# Side-chain recognition between a minibinder and an Oceanospirillaceae thioesterase

The target is a thioesterase from Oceanospirillaceae.

Target sequence: MALFQMEFHPRWSDLDPNQHLRHTAYNDLATQVRFTFLQEHGFSQERFMELGIGAVLFREETTFRKEIGMSDTFLVDFDVVDLSKTGKRWKFAHNFWLIRETEDGSEQKIKAATVSVEGSWINLSTRKFTSPPPELLTLFQSLTA

Starting minibinder: SGIDIFIWVDGDKYYVVVIHGGEAYVFEMYSYEEAEEAFRDASKSDDLSEILDILLDYATLNVKIDNAEYYEKLRN

Here is the predicted structure of the unmutated complex.
């Protein structure tokens, strides 16, 4: 399966006093990309509610490498970094790529940040950790390297 | 395997802790008895992914992943 990514431009509401994308925006954008990926592959929030499952995060981690400024174009991707055999336990990552033109007119991608999340699924009625539906497990397996 | 598993009692809360590769996986259990059962079942495996999946079947929703440094000291 091809890499999933979305293009963004900073908004004034996303900037810190130094005119850079603020720390909290990274998790918000990563979450948006993750939900968009799932929805485009048949797993909308409504479907998760019908299936009676939800996600629980055990850890979120953001690594900052390079600031993203108001004039920048950047991409945010979605990757499955780790997945247990049952799919019950997972780790997702989102790289933030600055898109810049080099002096010779070619385009370069610079990794500006990474957001990662680790967690599990829960059955909403029993409040127990659970495996995802088989089709969702297969979707995530298609993305593992 | 480099995987260390132990029970930690902190007041009226009971945990099973897994240490591997500088990480601590901390699972709150419903009771000491559940912690012992979880510990025994998880200890039959030497595969980290399998151990963590087993412990998720016993745990409450209070599960976290943290740096191992603090938890290494709790074992002894």
């Amino acid at each position: 399966m091809a890499l999933f990514q979305m293009e963004f431009h900073p908004r004034w509401s996303d900037l810190d006093p130094n005119q850079h994308l603020r720390h909290t925006a990274y998790n918000d954008l990563a979450t948006q990309v993750r939900f968009t990926f799932l929805q485009e592959h048949g797993f909308s929030q409504e479907r998760f509610m019908e299936l009676g499952i939800g996600a629980v995060l055990f850890r979120e981690e953001t690594t900052f490498r390079k600031e993203i400024g108001m004039s920048d174009t950047f991409l945010v991707d979605f990757d499955v970094v780790d997945l247990s055999k049952t799919g019950k336990r997972w780790k997702f990552a989102h790289n933030f790529w600055l898109i810049r033109e080099t002096e010779d007119g070619s385009e370069q991608k610079i990794k500006a940040a990474t957001v990662s999340v680790e967690g599990s699924w829960i059955n909403l009625s029993t409040r127990k950790f659970t495996s995802p539906p088989p089709e969702l497990l297969t979707l995530f397996q298609s993305l593992t390297a | 395997s480099g995987i260390d598993i132990f029970i930690w009692v902190d007041g009226d809360k009971y945990y099973v802790v897994v240490i591997h590769g500088g990480e601590a996986y901390v699972f709150e259990m419903y009771s000491y008895e559940e912690a012992e059962e979880a510990f025994r079942d998880a200890s039959k495996s030497d595969d980290l992914s399998e151990i963590l999946d087993i412990l998720l079947d016993y745990a409450t929703l209070n599960v976290k992943i943290d740096n191992a440094e603090y938890y290494e000291k709790l074992r002894n």

All structures and binding outcomes described here are computed predictions, not measurements.

## Step 1: I65Y

With I65Y, predicted affinity rises, and the variant becomes the current lead. The isoleucine, on the binder's fourth strand, packs against target F58, R59 and E118. Tyrosine keeps these partners and adds a main-chain hydrogen bond with F58. Its broad ring plausibly covers this patch better. Elsewhere, binder S49, D53 and L56 make new contacts with target R89, while D53 loses its hydrogen bond to target T86.

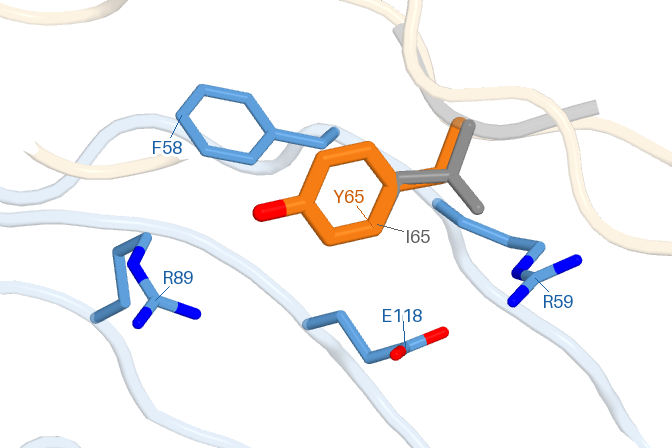
I65Y with target F58, R59, R89 and E118, showing the old side chain in gray, the new one in orange and target residues in blue. Here and below, any dashes link polar atoms that lie close in one sampled model; the discussion ignores those that don't recur across predictions.

## Step 2: T60Y

For the binder carrying T60Y, association is predicted to be disfavored relative to the current lead. This loop threonine only grazes target F129, and tyrosine finds no lasting partner. Binder A59 takes up packing against F129 as L61 loses it, suggesting that the larger residue unsettles the loop.

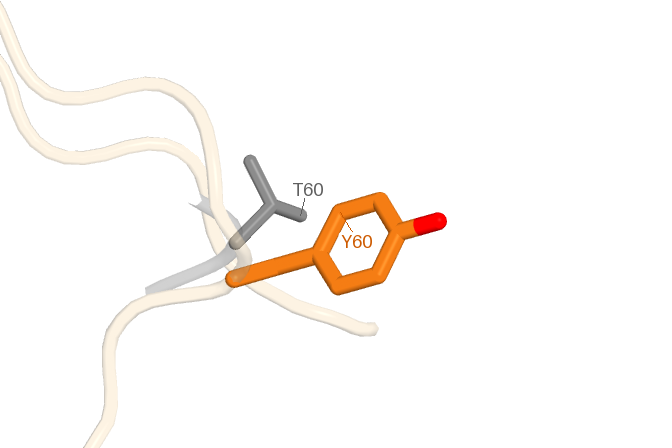
T60Y, with no target residue near enough to be drawn.

## Step 3: V63L

The predicted effect of V63L is strongly detrimental. On the fourth strand, valine rests against target F58 and F129, whereas leucine retains only F58. Binder L56 and Y65 also lose their respective packing and main-chain bond with F58. Both side chains are hydrophobic, so shape is the likely issue: compact, β-branched valine suits a strand and seems to fit these rings better.

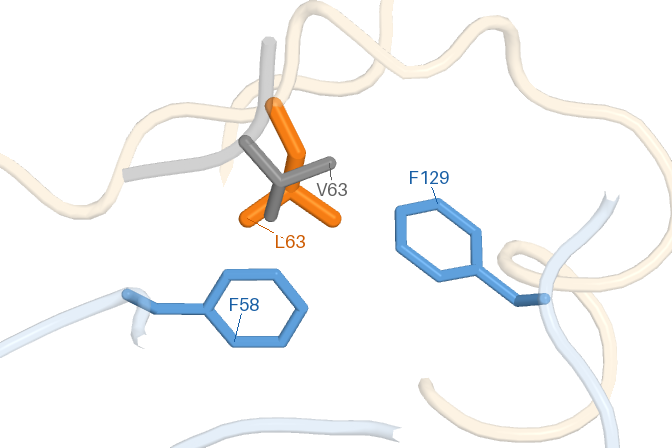
V63L with target F58 and F129.

## Step 4: Y30W/D53N/K64I

Given Y30W/D53N/K64I, the variant is expected to fall short of the current lead in binding. Neutralizing D53, on the binder's second helix, reduces its salt bridge with target R89 to a hydrogen bond. Binder positions 30 and 64 lose their faint contacts with target K128 and F58, and the main-chain bond between binder Y65 and F58 disappears. The lost charge may matter, but no mutation is tested alone.

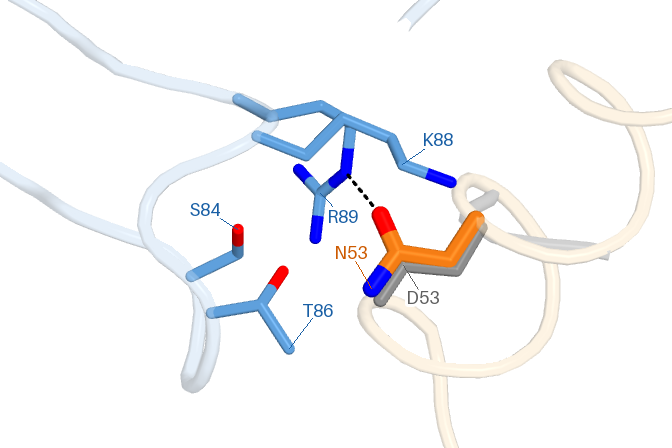
D53N with target S84, T86, K88 and R89.

## Step 5: D57E

D57E is predicted to be neutral and is not retained. Either acid on the second helix forms a salt bridge with target K88. The flexible lysine presumably accommodates the extra methylene group.

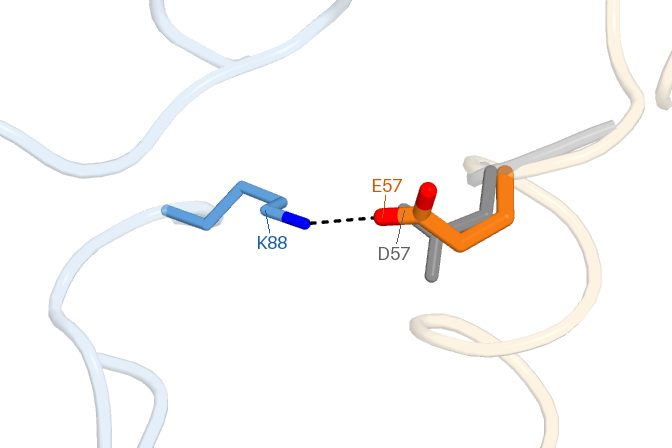
D57E with target K88.

## Step 6: L56V

With L56V, predicted affinity is essentially flat, and leucine stays. From the second helix, leucine reaches target F58, K88, R89 and F129, while the shorter valine reaches only F129. The contacts do not explain why this retreat costs so little.

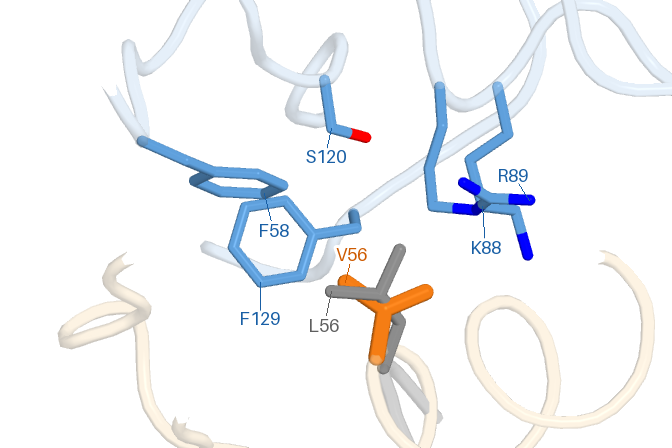
L56V with target F58, K88, R89, S120 and F129.

## Step 7: Y65R

For the binder carrying Y65R, association is predicted to be heavily disfavored. Arginine forms a salt bridge with target E118, but gives up tyrosine's contacts with F58 and brings positive charge close to target R59. The new ion pair apparently cannot offset lost packing and repulsion.

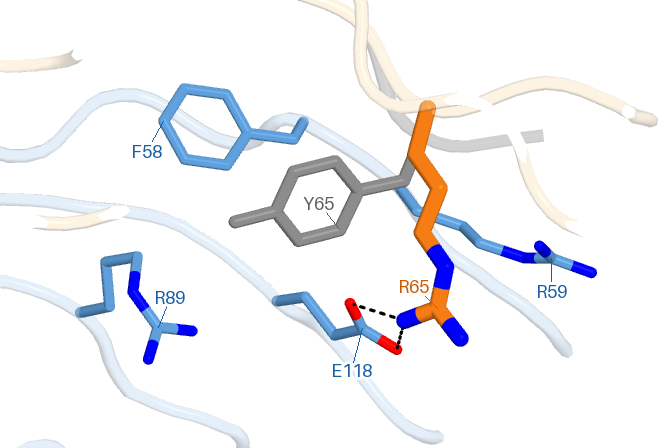
Y65R with target F58, R59, R89 and E118.

## Step 8: L61W/V63F/Y65E

The computed verdict on L61W/V63F/Y65E is severely detrimental. In the binder's loop, tryptophan keeps target F129 but trades R127 for target V56 and F58. Neither F63 nor E65 holds a stable contact, and binder E23 loses its salt bridge with target R59. The fourth strand seems to lose much of its grip, although the responsible mutation cannot be singled out.

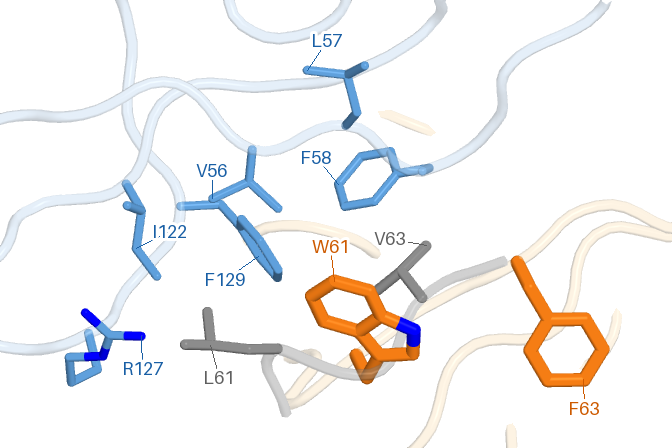
L61W and V63F with target V56, L57, F58, I122, R127 and F129.

## Step 9: E23V

Given E23V, the variant is expected to bind about as well as the current lead, which is kept. On the third strand, valine replaces the salt bridge to target R59 with a glancing contact, while binder N67 gains a hydrogen bond to that arginine. Either the new bond compensates or the ion pair contributes little.

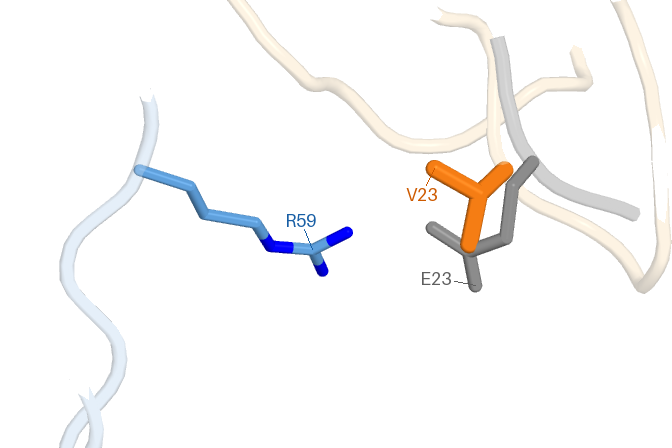
E23V with target R59.

## Step 10: T60K/K64M/N67Y

T60K/K64M/N67Y brings a large predicted loss. The original residues, in the loop and fourth strand, merely brush target F129, F58 and R59, respectively. The variant cannot be placed reliably on the target, so its contacts offer no explanation.

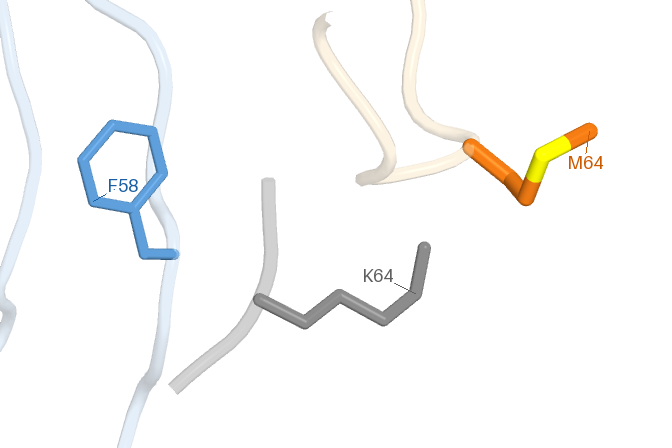
K64M with target F58, the variant overlaid on the earlier design's pose.

## Step 11: D66N

With D66N, predicted affinity falls. Both side chains on the fourth strand make only marginal contact with target R59. Removing negative charge near an arginine could weaken longer-range attraction, but the contacts show no change that accounts for the result.

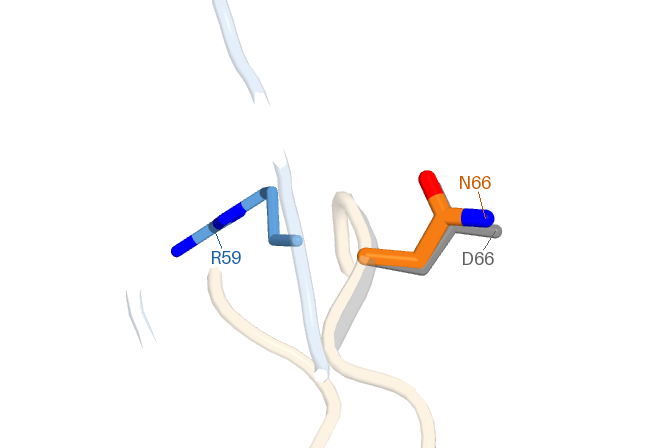
D66N with target R59.

## Step 12: S49T

For the binder carrying S49T, association is predicted to be favored, making it the current lead. Serine, on the second helix, hydrogen-bonds to target R89. Threonine instead bonds to target D82 and packs against D82 and S84, probably helped by its added methyl group.

Binder D53 exchanges its R89 salt bridge for packing on target S84 and T86 and a hydrogen bond to T86. The main-chain bond between binder Y65 and target F58 also goes, so neither lost interaction appears indispensable.

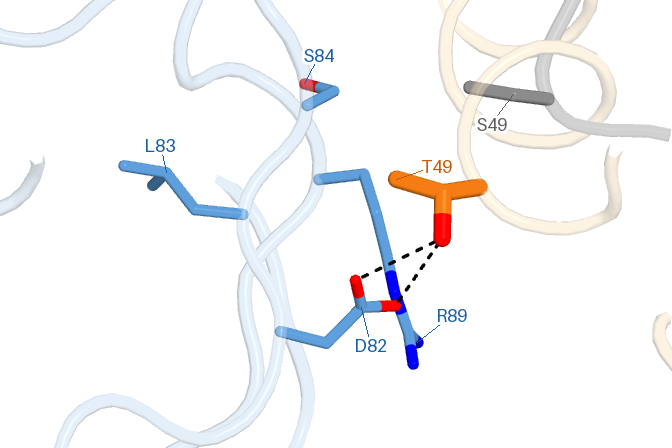
S49T with target D82, L83, S84 and R89.

## Step 13: Y65R

Y65R, now alongside T49, is predicted to be highly detrimental. It removes the ring that packs on target F58, R59 and E118, and no dependable binding pose emerges. The lost packing and charge conflict of step 7 may apply again.

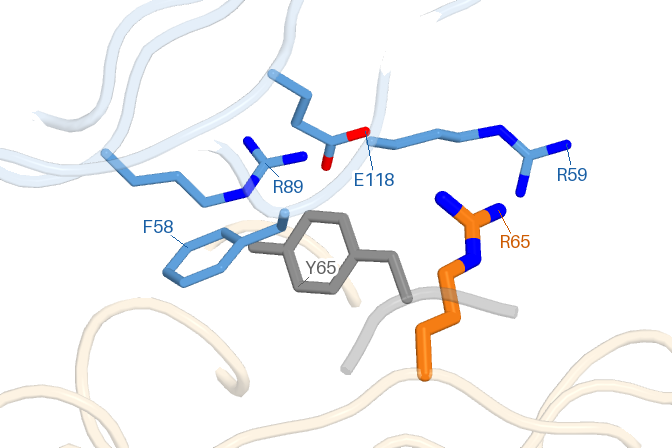
Y65R with target F58, R59, R89 and E118.

## Step 14: T49K

Given T49K, the variant is expected to bind far less well than the current lead. Threonine fits against target D82 and S84, but the lysine variant has no well-defined placement. Although lysine could in principle pair with D82, it may be too long for this spot or be repelled by target R89.

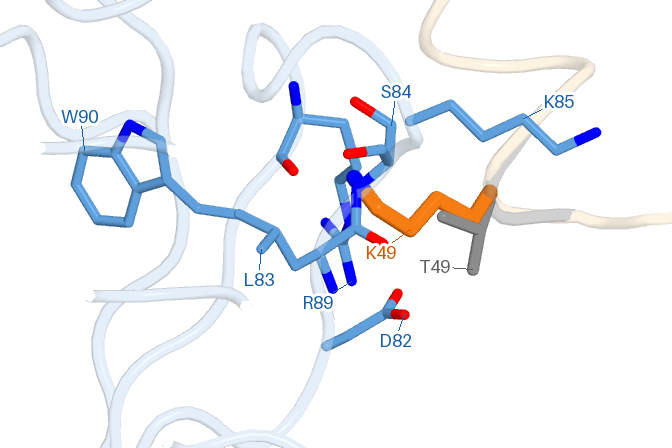
T49K with target D82, L83, S84, K85, R89 and W90, the variant overlaid on the earlier design's pose.

## Step 15: Y30S/T49S/Y65K

Y30S/T49S/Y65K produces a steep predicted loss. Binder position 30 loses its light touch on target K128, and serine 49 returns to target R89, abandoning D82 and S84. Lysine 65 forms a salt bridge with target E118 and still packs on R59, but leaves F58 and approaches the positive charge of target K91. This echoes step 7, though the step also undoes the favorable S49T, so the cost cannot be assigned to lysine alone.

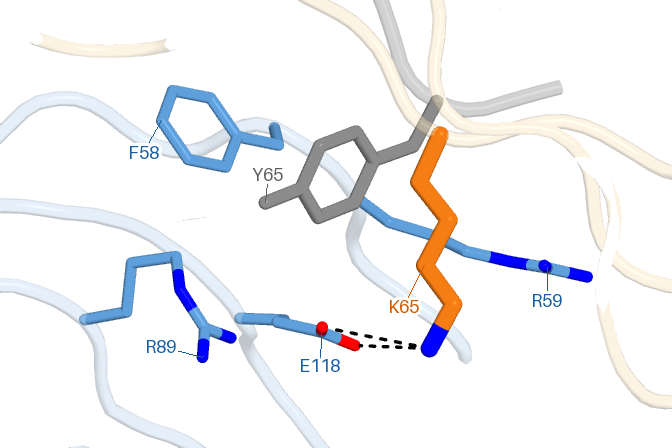
Y65K with target F58, R59, R89 and E118.

## Step 16: S43L/Y65F/D66S

With S43L/Y65F/D66S, predicted affinity rises, and the variant becomes the current lead. Phenylalanine keeps the packing on target F58, R59 and E118, suggesting that tyrosine's hydroxyl is unnecessary. Position 43, on the binder's first helix, has no persistent target contact before or after, and position 66 still only skims R59. Binder E50 newly packs on target S84 and K85 and hydrogen-bonds to the K85 backbone.

The credit cannot be divided among the mutations. Since serine also removes the charge at 66, an acid there is not required in this combination, despite step 11.

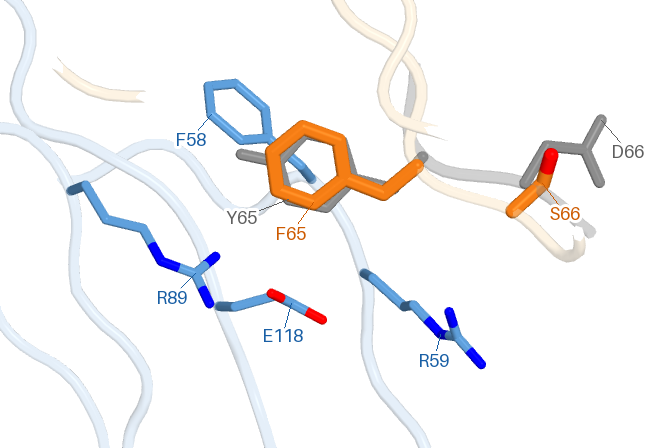
Y65F and D66S with target F58, R59, R89 and E118.

## The resulting design

The best design overall carries S43L/S49T/I65F/D66S. Its interface is modelled with confidence, and it is predicted to bind far better than the starting minibinder.

Final sequence: SGIDIFIWVDGDKYYVVVIHGGEAYVFEMYSYEEAEEAFRDALKSDDLTEILDILLDYATLNVKFSNAEYYEKLRN

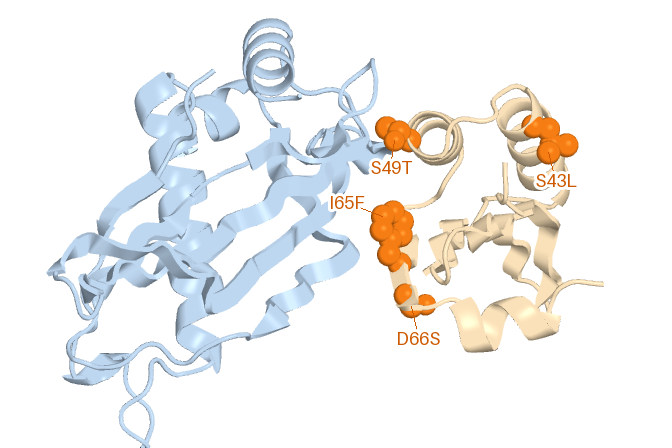
The whole final complex, with the target in pale blue, the binder in pale orange and side chains that differ from the start as orange spheres.

## What this target wants from a binder

The predictions favor a hydrophobic core around target F58 and F129. Binder position 65 does best with an uncharged aromatic ring, tyrosine or phenylalanine, against F58, R59 and E118. Position 63 prefers compact valine, and L61 covers target I122, R127 and F129. L56 joins this core but tolerates valine.

Along the second helix, the favored contacts are more polar. Threonine at 49 combines hydrogen bonding and packing at target D82 and S84. Binder E50 and D53 engage the target's S84–K88 loop, L52 rests on target R89, and either acid at 57 pairs with K88. The salt bridge from binder E23 to target R59 appears replaceable.

The predictions argue against charged residues at 65, even those that pair with E118, and against larger side chains at 63, lysine at 49 and tyrosine at 60. They also advise care at lightly contacting positions such as 60 and 66, where a single mutation can lower predicted affinity.